# Nanobody design against a Flavobacteriaceae short chain dehydrogenase

Target, a short chain dehydrogenase from Flavobacteriaceae: MNFNNKVIWITGASSGIGKALVASLAKQNCQLIISSRRLTDLETVKNAQPNPENIACVPFDLADYNNMLPIVESAIGRFGTIDILINNGGIS

Starting nanobody (VHH), numbered sequentially along the chain: DVQLVESGGGLVNPGGSLRLSCAASGRTFSSLGMGWFRQAPGKEREFVVAILDNGITIDAVSLEGRFTISRDNAKNTVYLQINSLRPEDTAVYYCASSTTNDILGLAYEDEYDYWGQGTLVTVSS

Predicted complex (target, then binder):
């Protein structure tokens, strides 16, 4: 399977399955947008990867899903596009 | 062996909604990864959305969140809810299944072991 040149947004990215997925995808030629509630948790996950410049942290609180438009626009702005959403955190 | 039968296709007006169903038989449905693909006339088949056995979904973001997958393990059925339909959504929609549940692979056709025959969705203009 090949995610080369894709921009992938992963929710629930700071623990469990989401964290493991970030580690697996970071080995590929793709760019990741990772989201969870706390920026510091996201930065820990990002900085553990070999190419952290290909990973952008976009924190948001799941309780704020009604204000998702600015969050989506911020996420798109990190790499110009988003190709795939992996919805592990329960919000799309 | 898994057999998949899509239904629910038809003619709809732009802006409308449609719900496709895919009934599965054979192997234990609850352990399968399930996906929806579509093929517009003259185009290659493209990924729409997938759902793993654990409920994680994978979405083609170019479709702007208008396509939602869900599964009902009691009925051995996966659904595709299509909202805000546009003429460019006209296509044959295919259901597919994979035993691998590889979240990295379910966006690609070659991960899927079995395919339905497709159901036609036509969005009038």
């Amino acid at each position: 399977m090949n995610f080369n040149n894709k921009v992938i947004w992963i929710t629930g990215a700071s623990s469990g399955i989401g964290k493991a997925l970030v580690a697996s995808l970071a080995k590929q030629n793709c760019q990741l947008i990772i989201s969870s509630r706390r920026l510091t948790d996201l930065e820990t996950v990002k900085n553990a990867q070999p190419n952290p410049e290909n990973i952008a942290c976009v924190p948001f609180d799941l309780a704020d899903y009604n204000n998702m438009l600015p969050i989506v626009e911020s996420a798109i702005g990190r790499f110009g596009t988003i190709d795939i959403l992996i919805n592990n955190g329960g919000i799309s | 062996d898994v057999q998949l039968v899509e239904s629910g296709g038809g003619l709809v007006n732009p802006g409308g909604s449609l719900r496709l169903s895919c009934a599965a038989s054979g192997r234990t449905f609850s352990s399968l990864g399930m996906g929806w693909f579509r093929q517009a006339p003259g185009k290659e088949r493209e990924f729409v959305v997938a759902i793993l056995d654990n409920g994680i979904t994978i979405d083609a973001v170019s479709l702007e969140g208008r396509f939602t997958i869900s599964r009902d393990n009691a009925k051995n059925t996966v659904y595709l809810q299509i909202n805000s339909l546009r003429p460019e959504d006209t296509a044959v929609y295919y259901c597919a299944s994979s035993t691998t549940n590889d979240i990295l692979g379910l966006a690609y056709e070659d991960e899927y072991d079995y395919w339905g025959q497709g159901t036609l969705v036509t969005v009038s203009s």

All structures and binding outcomes described here were computed, and none was measured.

## CDR3 and CDR2 on the target's helices, strand and N-terminus

The first candidate combined I56N, L104F and G105P, and was predicted to weaken binding. In the starting design, CDR2 residue I56 lay against the target's I17 and N88. In CDR3, L104 rested on the target's hydrophobic F3, L21 and L25, while G105 only grazed M1. The mutant could not be placed on the target with confidence. A polar residue at 56, a bulkier one at 104 or a stiffer loop could each have been responsible.

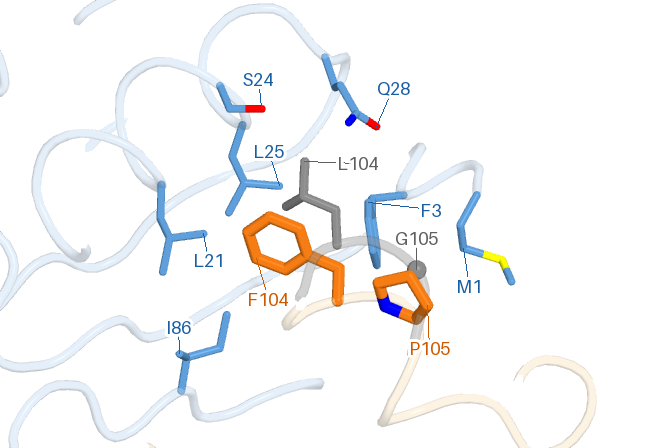
L104F and G105P near target residues M1, F3, L21 and L25, with old side chains in gray, new ones in orange and target residues in blue. Throughout, dashed lines are the polar contacts of just the one model drawn; a bond that most other predictions lack is treated as absent in the text.

With I103W, predicted affinity decreased relative to the starting design, which remained the running best. This CDR3 isoleucine had bridged L21 on a target helix and I86 on a target strand. The tryptophan variant had no reliable binding position, possibly because its broad double ring was too large for that space.

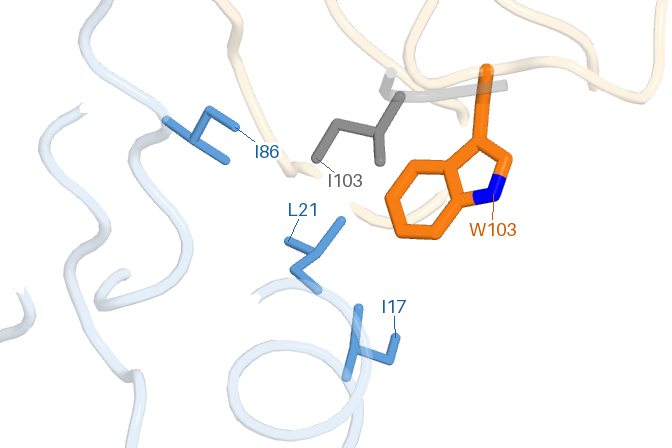
I103W with target residues I17, L21 and I86.

Y108L, also in CDR3, left predicted binding about the same. The tyrosine had covered the target's N-terminal M1, N2 and F3 and formed a hydrogen bond to the N2 backbone. Leucine kept only the M1 contact, so on this background the other interactions appeared dispensable. The mutation was not carried forward.

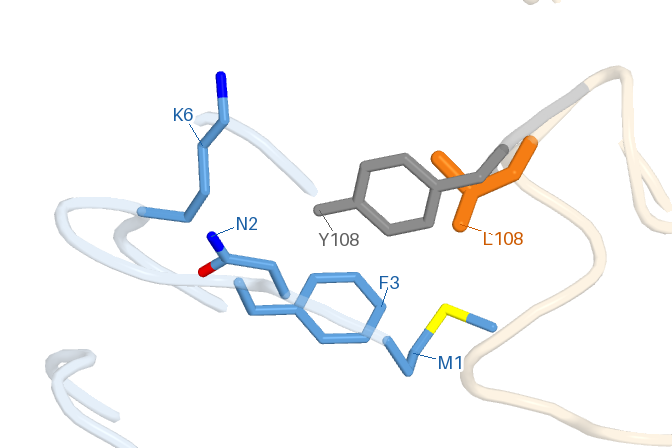
Y108L beside target residues M1, N2 and F3.

I58F in CDR2 produced a predicted loss. The isoleucine had made only light contact with the target's strand at I84, L85 and I86, and with phenylalanine the model found no convincing complex. The binder's neighboring T57 and D59 paired with that strand through backbone hydrogen bonds, which a bulky ring between them may have disturbed.

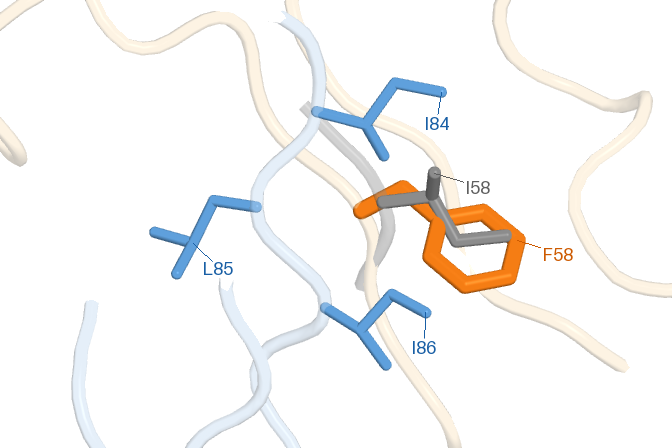
I58F beside target residues I84, L85 and I86.

Together, D102H, I103H and Y108L made little difference to predicted affinity. In CDR3, position 102 lost its faint contact with the target's M1, and H103 no longer held L21 or I86. However, L108 reached the target's M1, N2 and F3, and the binder's I58 settled against I86. These contacts may have offset the losses, but the running best did not change.

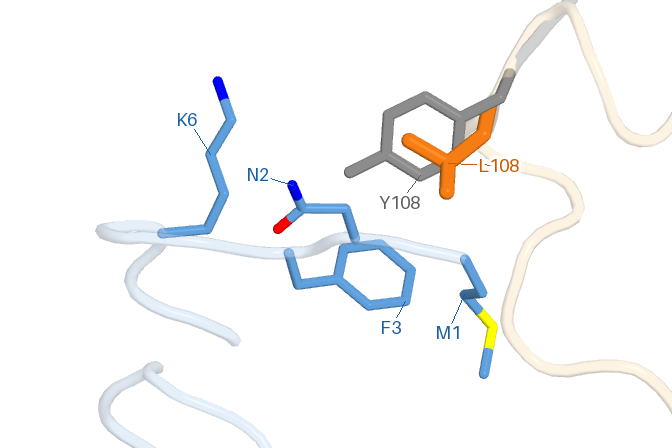
Y108L in the triple mutant, with target residues M1, N2 and F3.

The next candidate carried D102Y, L104Y and Y108T, and the modelled interface neither improved nor deteriorated appreciably. Y102 made no lasting contact. Y104 lay on the target's helix at S24 and L25, giving up the leucine's contacts with F3 and L21. T108 touched the target's M1 and hydrogen-bonded to its backbone. This rearrangement appeared tolerable, though none of the mutations was kept.

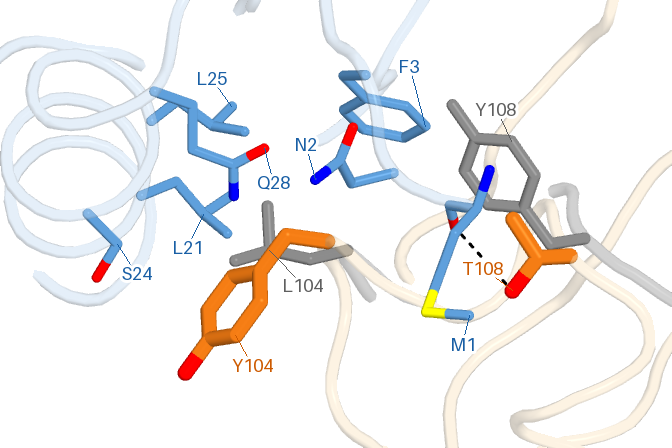
L104Y and Y108T with target residues M1, F3, L21, S24 and L25.

T57L had essentially no effect on predicted binding and was set aside. Threonine and leucine at this CDR2 position made the same backbone-to-backbone hydrogen bond with the target's N87. Because that bond used main-chain atoms, the side chain probably mattered little.

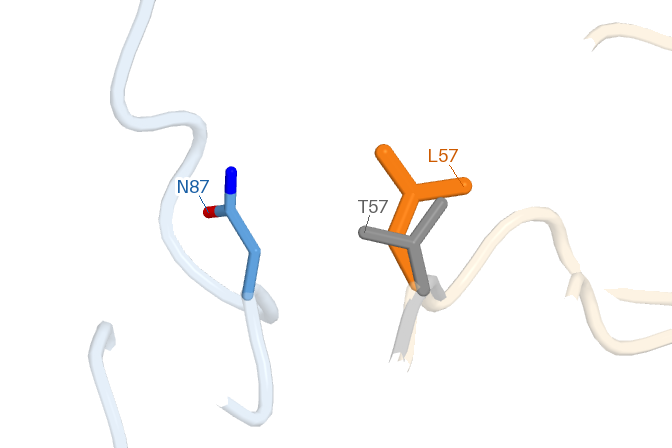
T57L next to target residue N87.

On its own, L104Y was predicted to impair binding. Leucine had fitted among the target's F3, L21 and L25, whereas the tyrosine variant could not be positioned reliably. A larger side chain with a hydroxyl plausibly suited this nonpolar patch less well. The same mutation had been tolerated alongside D102Y and Y108T, so its cost seemed to depend on the rest of the loop.

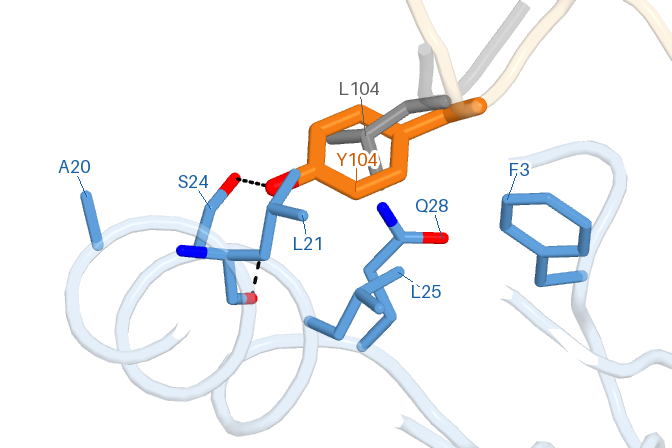
L104Y with target residues F3, L21, S24 and L25.

When I58F, Y108S and D110V were combined, the modelled interface deteriorated, and the binder's placement became uncertain. I58F, beside the target's strand, had already caused a predicted loss alone and may have been enough here. Serine also removed the ring that had covered the target's M1, N2 and F3, while D110 in CDR3 had made no stable contact. Their separate effects could not be resolved.

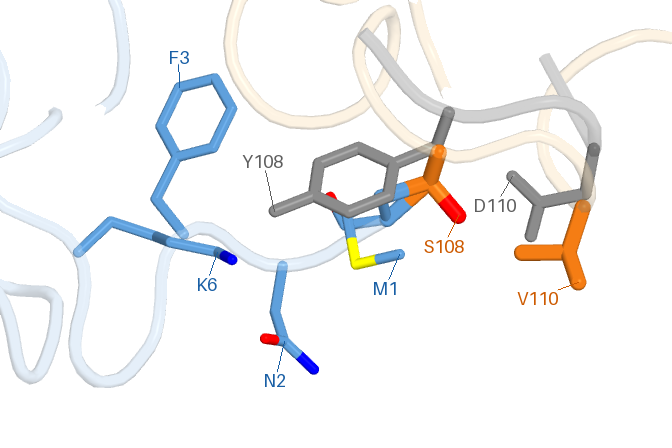
Y108S and D110V with target residues M1, N2 and F3.

## CDR3 around the target's M1 and L21

D102N gave a predicted gain and became the running best. Asparagine, like aspartate, only brushed the target's M1. The contacts changed elsewhere: the binder's I58 now rested on the target's I84 and I86, while I103 lost I86 and kept L21. Removing a negative charge with little change in shape may have let the loops settle differently, but the contacts at 102 did not explain the gain.

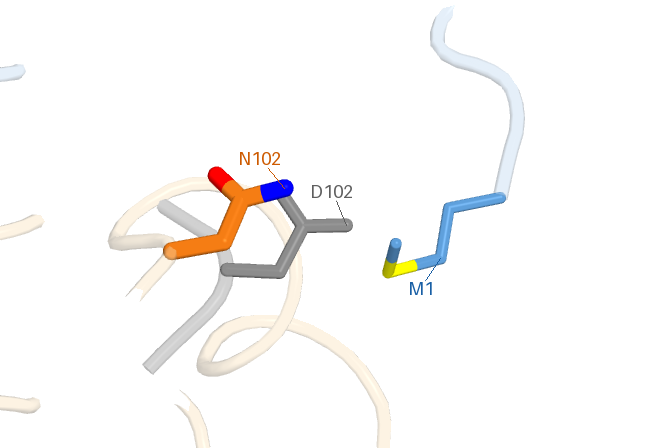
D102N near target residue M1.

Adding I103Y to the new running best decreased predicted affinity. Tyrosine retained the contact with the target's L21 and extended to I17, and the binder's D59 gained contact with L85. Meanwhile, the binder's I58 lost the target's I84. As with tryptophan, a large ring at 103 may have crowded the interface, and the longer reach brought no net benefit.

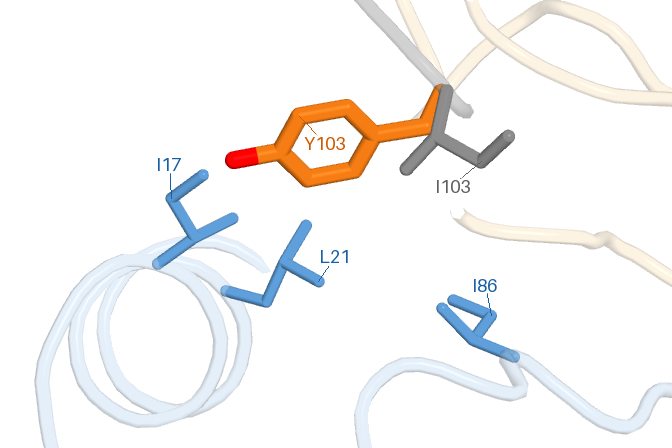
I103Y with target residues I17, L21 and I86.

Y108L was tried again, now with N102 in place, and this time it was predicted to weaken binding. The tyrosine had contacted the target's M1 and F3 and hydrogen-bonded to the N2 backbone. Leucine held only M1, and the binder's I58 again lost the target's I84. Coverage of the N-terminus seemed to matter more here than in the starting design, where the same mutation had been neutral.

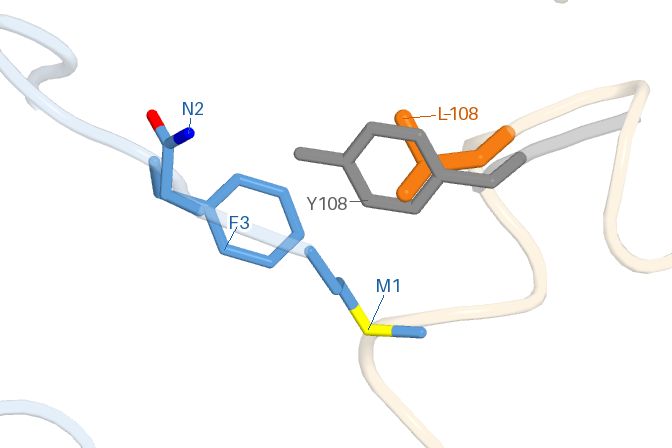
Y108L on the N102 background, with target residues M1, N2 and F3.

With Y108F, the modelled interface improved greatly, and this candidate became the running best. Phenylalanine gave up the hydrogen bond to the target's N2 backbone but lay across M1, N2 and F3. Set beside the leucine result, this suggested that the ring was the useful part of tyrosine and fitted better without a hydroxyl to accommodate. The contact between the binder's I58 and the target's I84 disappeared here too, so its loss was unlikely to explain the preceding declines by itself.

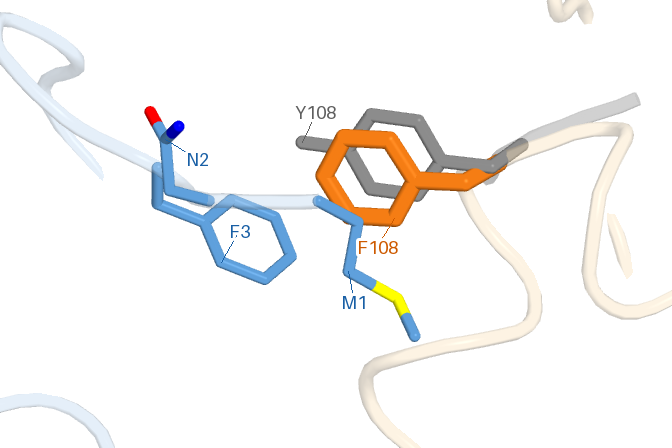
Y108F against target residues M1, N2 and F3.

## The CDR3 base, CDR2 and the periphery

S98A left predicted affinity roughly unchanged. At the base of CDR3, neither serine nor alanine made a persistent contact with the target. The binder's framework residue F47 gained a contact with the target's I84, without apparent benefit, and the running best kept its serine.

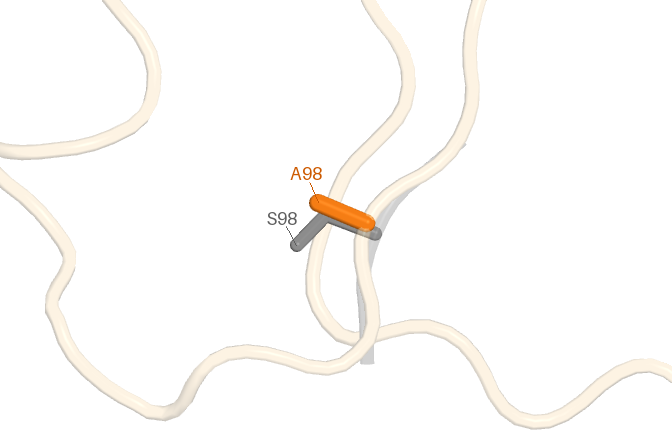
S98A, with no target residue close enough to be drawn.

The combination of I58N, N102D and A107I caused a large predicted loss. In the running best, I58 had rested on the target's I86, N102 had skimmed M1, and A107 in CDR3 had sat against F3. No dependable complex was modelled for the mutant. It put a polar amide at a hydrophobic contact, reversed the favorable D102N mutation and added bulk beside the target's F3. Any of these could have contributed.

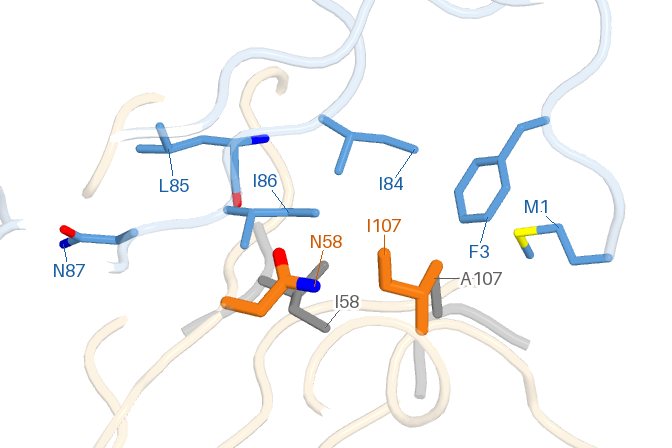
I58N and A107I with target residues F3, I84, L85 and I86.

S31V, I56M and E111G together were predicted to strengthen binding, and all three were kept. Position 31 in CDR1 stayed clear of the target, and G111 in CDR3 lost the glutamate's marginal contact with M1. M56 retained the isoleucine's contacts with the target's I17 and N88 and added L21 and I86. A longer, flexible hydrophobic side chain reaching between helix and strand offered a plausible explanation. However, I56M was never tested alone, and the removal of the charge at 111 or the change at 31 could also have helped.

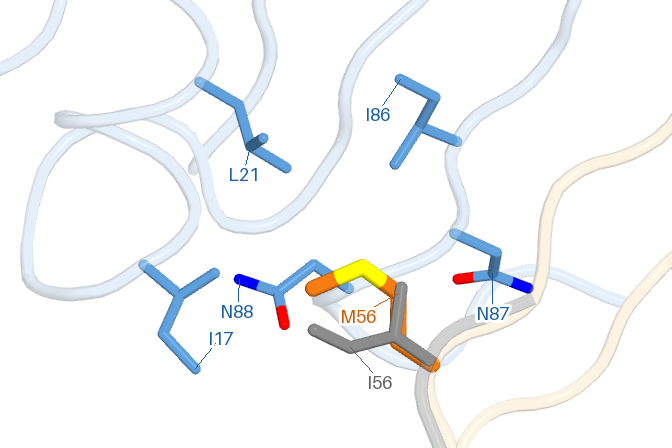
I56M with target residues I17, L21, I86 and N88.

## The overall best design

The best design carried S31V, I56M, D102N, Y108F and E111G. It showed a large predicted gain over the starting design, and its interface was modelled with confidence.

Sequence: DVQLVESGGGLVNPGGSLRLSCAASGRTFSVLGMGWFRQAPGKEREFVVAILDNGMTIDAVSLEGRFTISRDNAKNTVYLQINSLRPEDTAVYYCASSTTNNILGLAFEDGYDYWGQGTLVTVSS

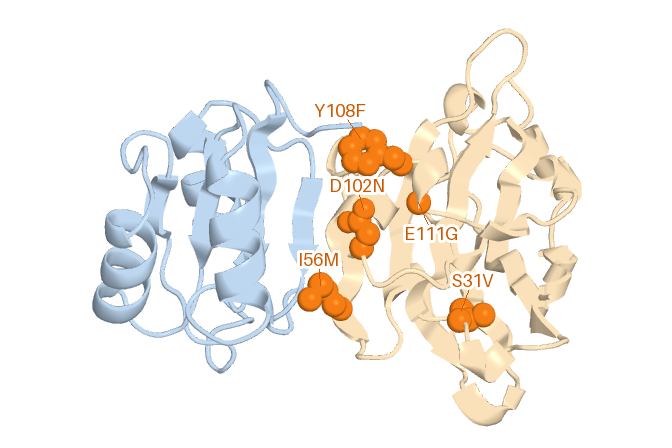
The whole complex, with the target in pale blue, the binder in pale orange and the side chains that differ from the start as orange spheres.

## What the target wanted from a binder

The predictions favored backbone pairing along the target's strand, flanked by hydrophobic side chains. The binder's T57, D59 and V61 formed main-chain hydrogen bonds with the target's N87, L85 and D83, respectively, and position 57 tolerated leucine. The binder's F47, I58 and V61 added nonpolar contacts along the target's I82 to I86.

Toward the target's I17, L21 and L25, the predictions favored aliphatic or flexible nonpolar residues: isoleucine at binder position 103, leucine at 104 and, with the caveat that it arrived in a combination, methionine at 56. At the target's N-terminus they favored phenylalanine at 108, whose ring appeared more valuable than the tyrosine's hydrogen bond. Beside it, the best design kept a small alanine at 107, and neutral asparagine was preferred to aspartate at 102.

The clearest changes to avoid were large aromatic residues at binder positions 58, 103 and 104, each of which lowered predicted affinity as a single mutation. Leucine at 108 was also unfavorable once N102 was present. Asparagine at 56 or 58, proline at 105 and isoleucine at 107 appeared only in combinations with predicted losses, so the evidence against each was weaker.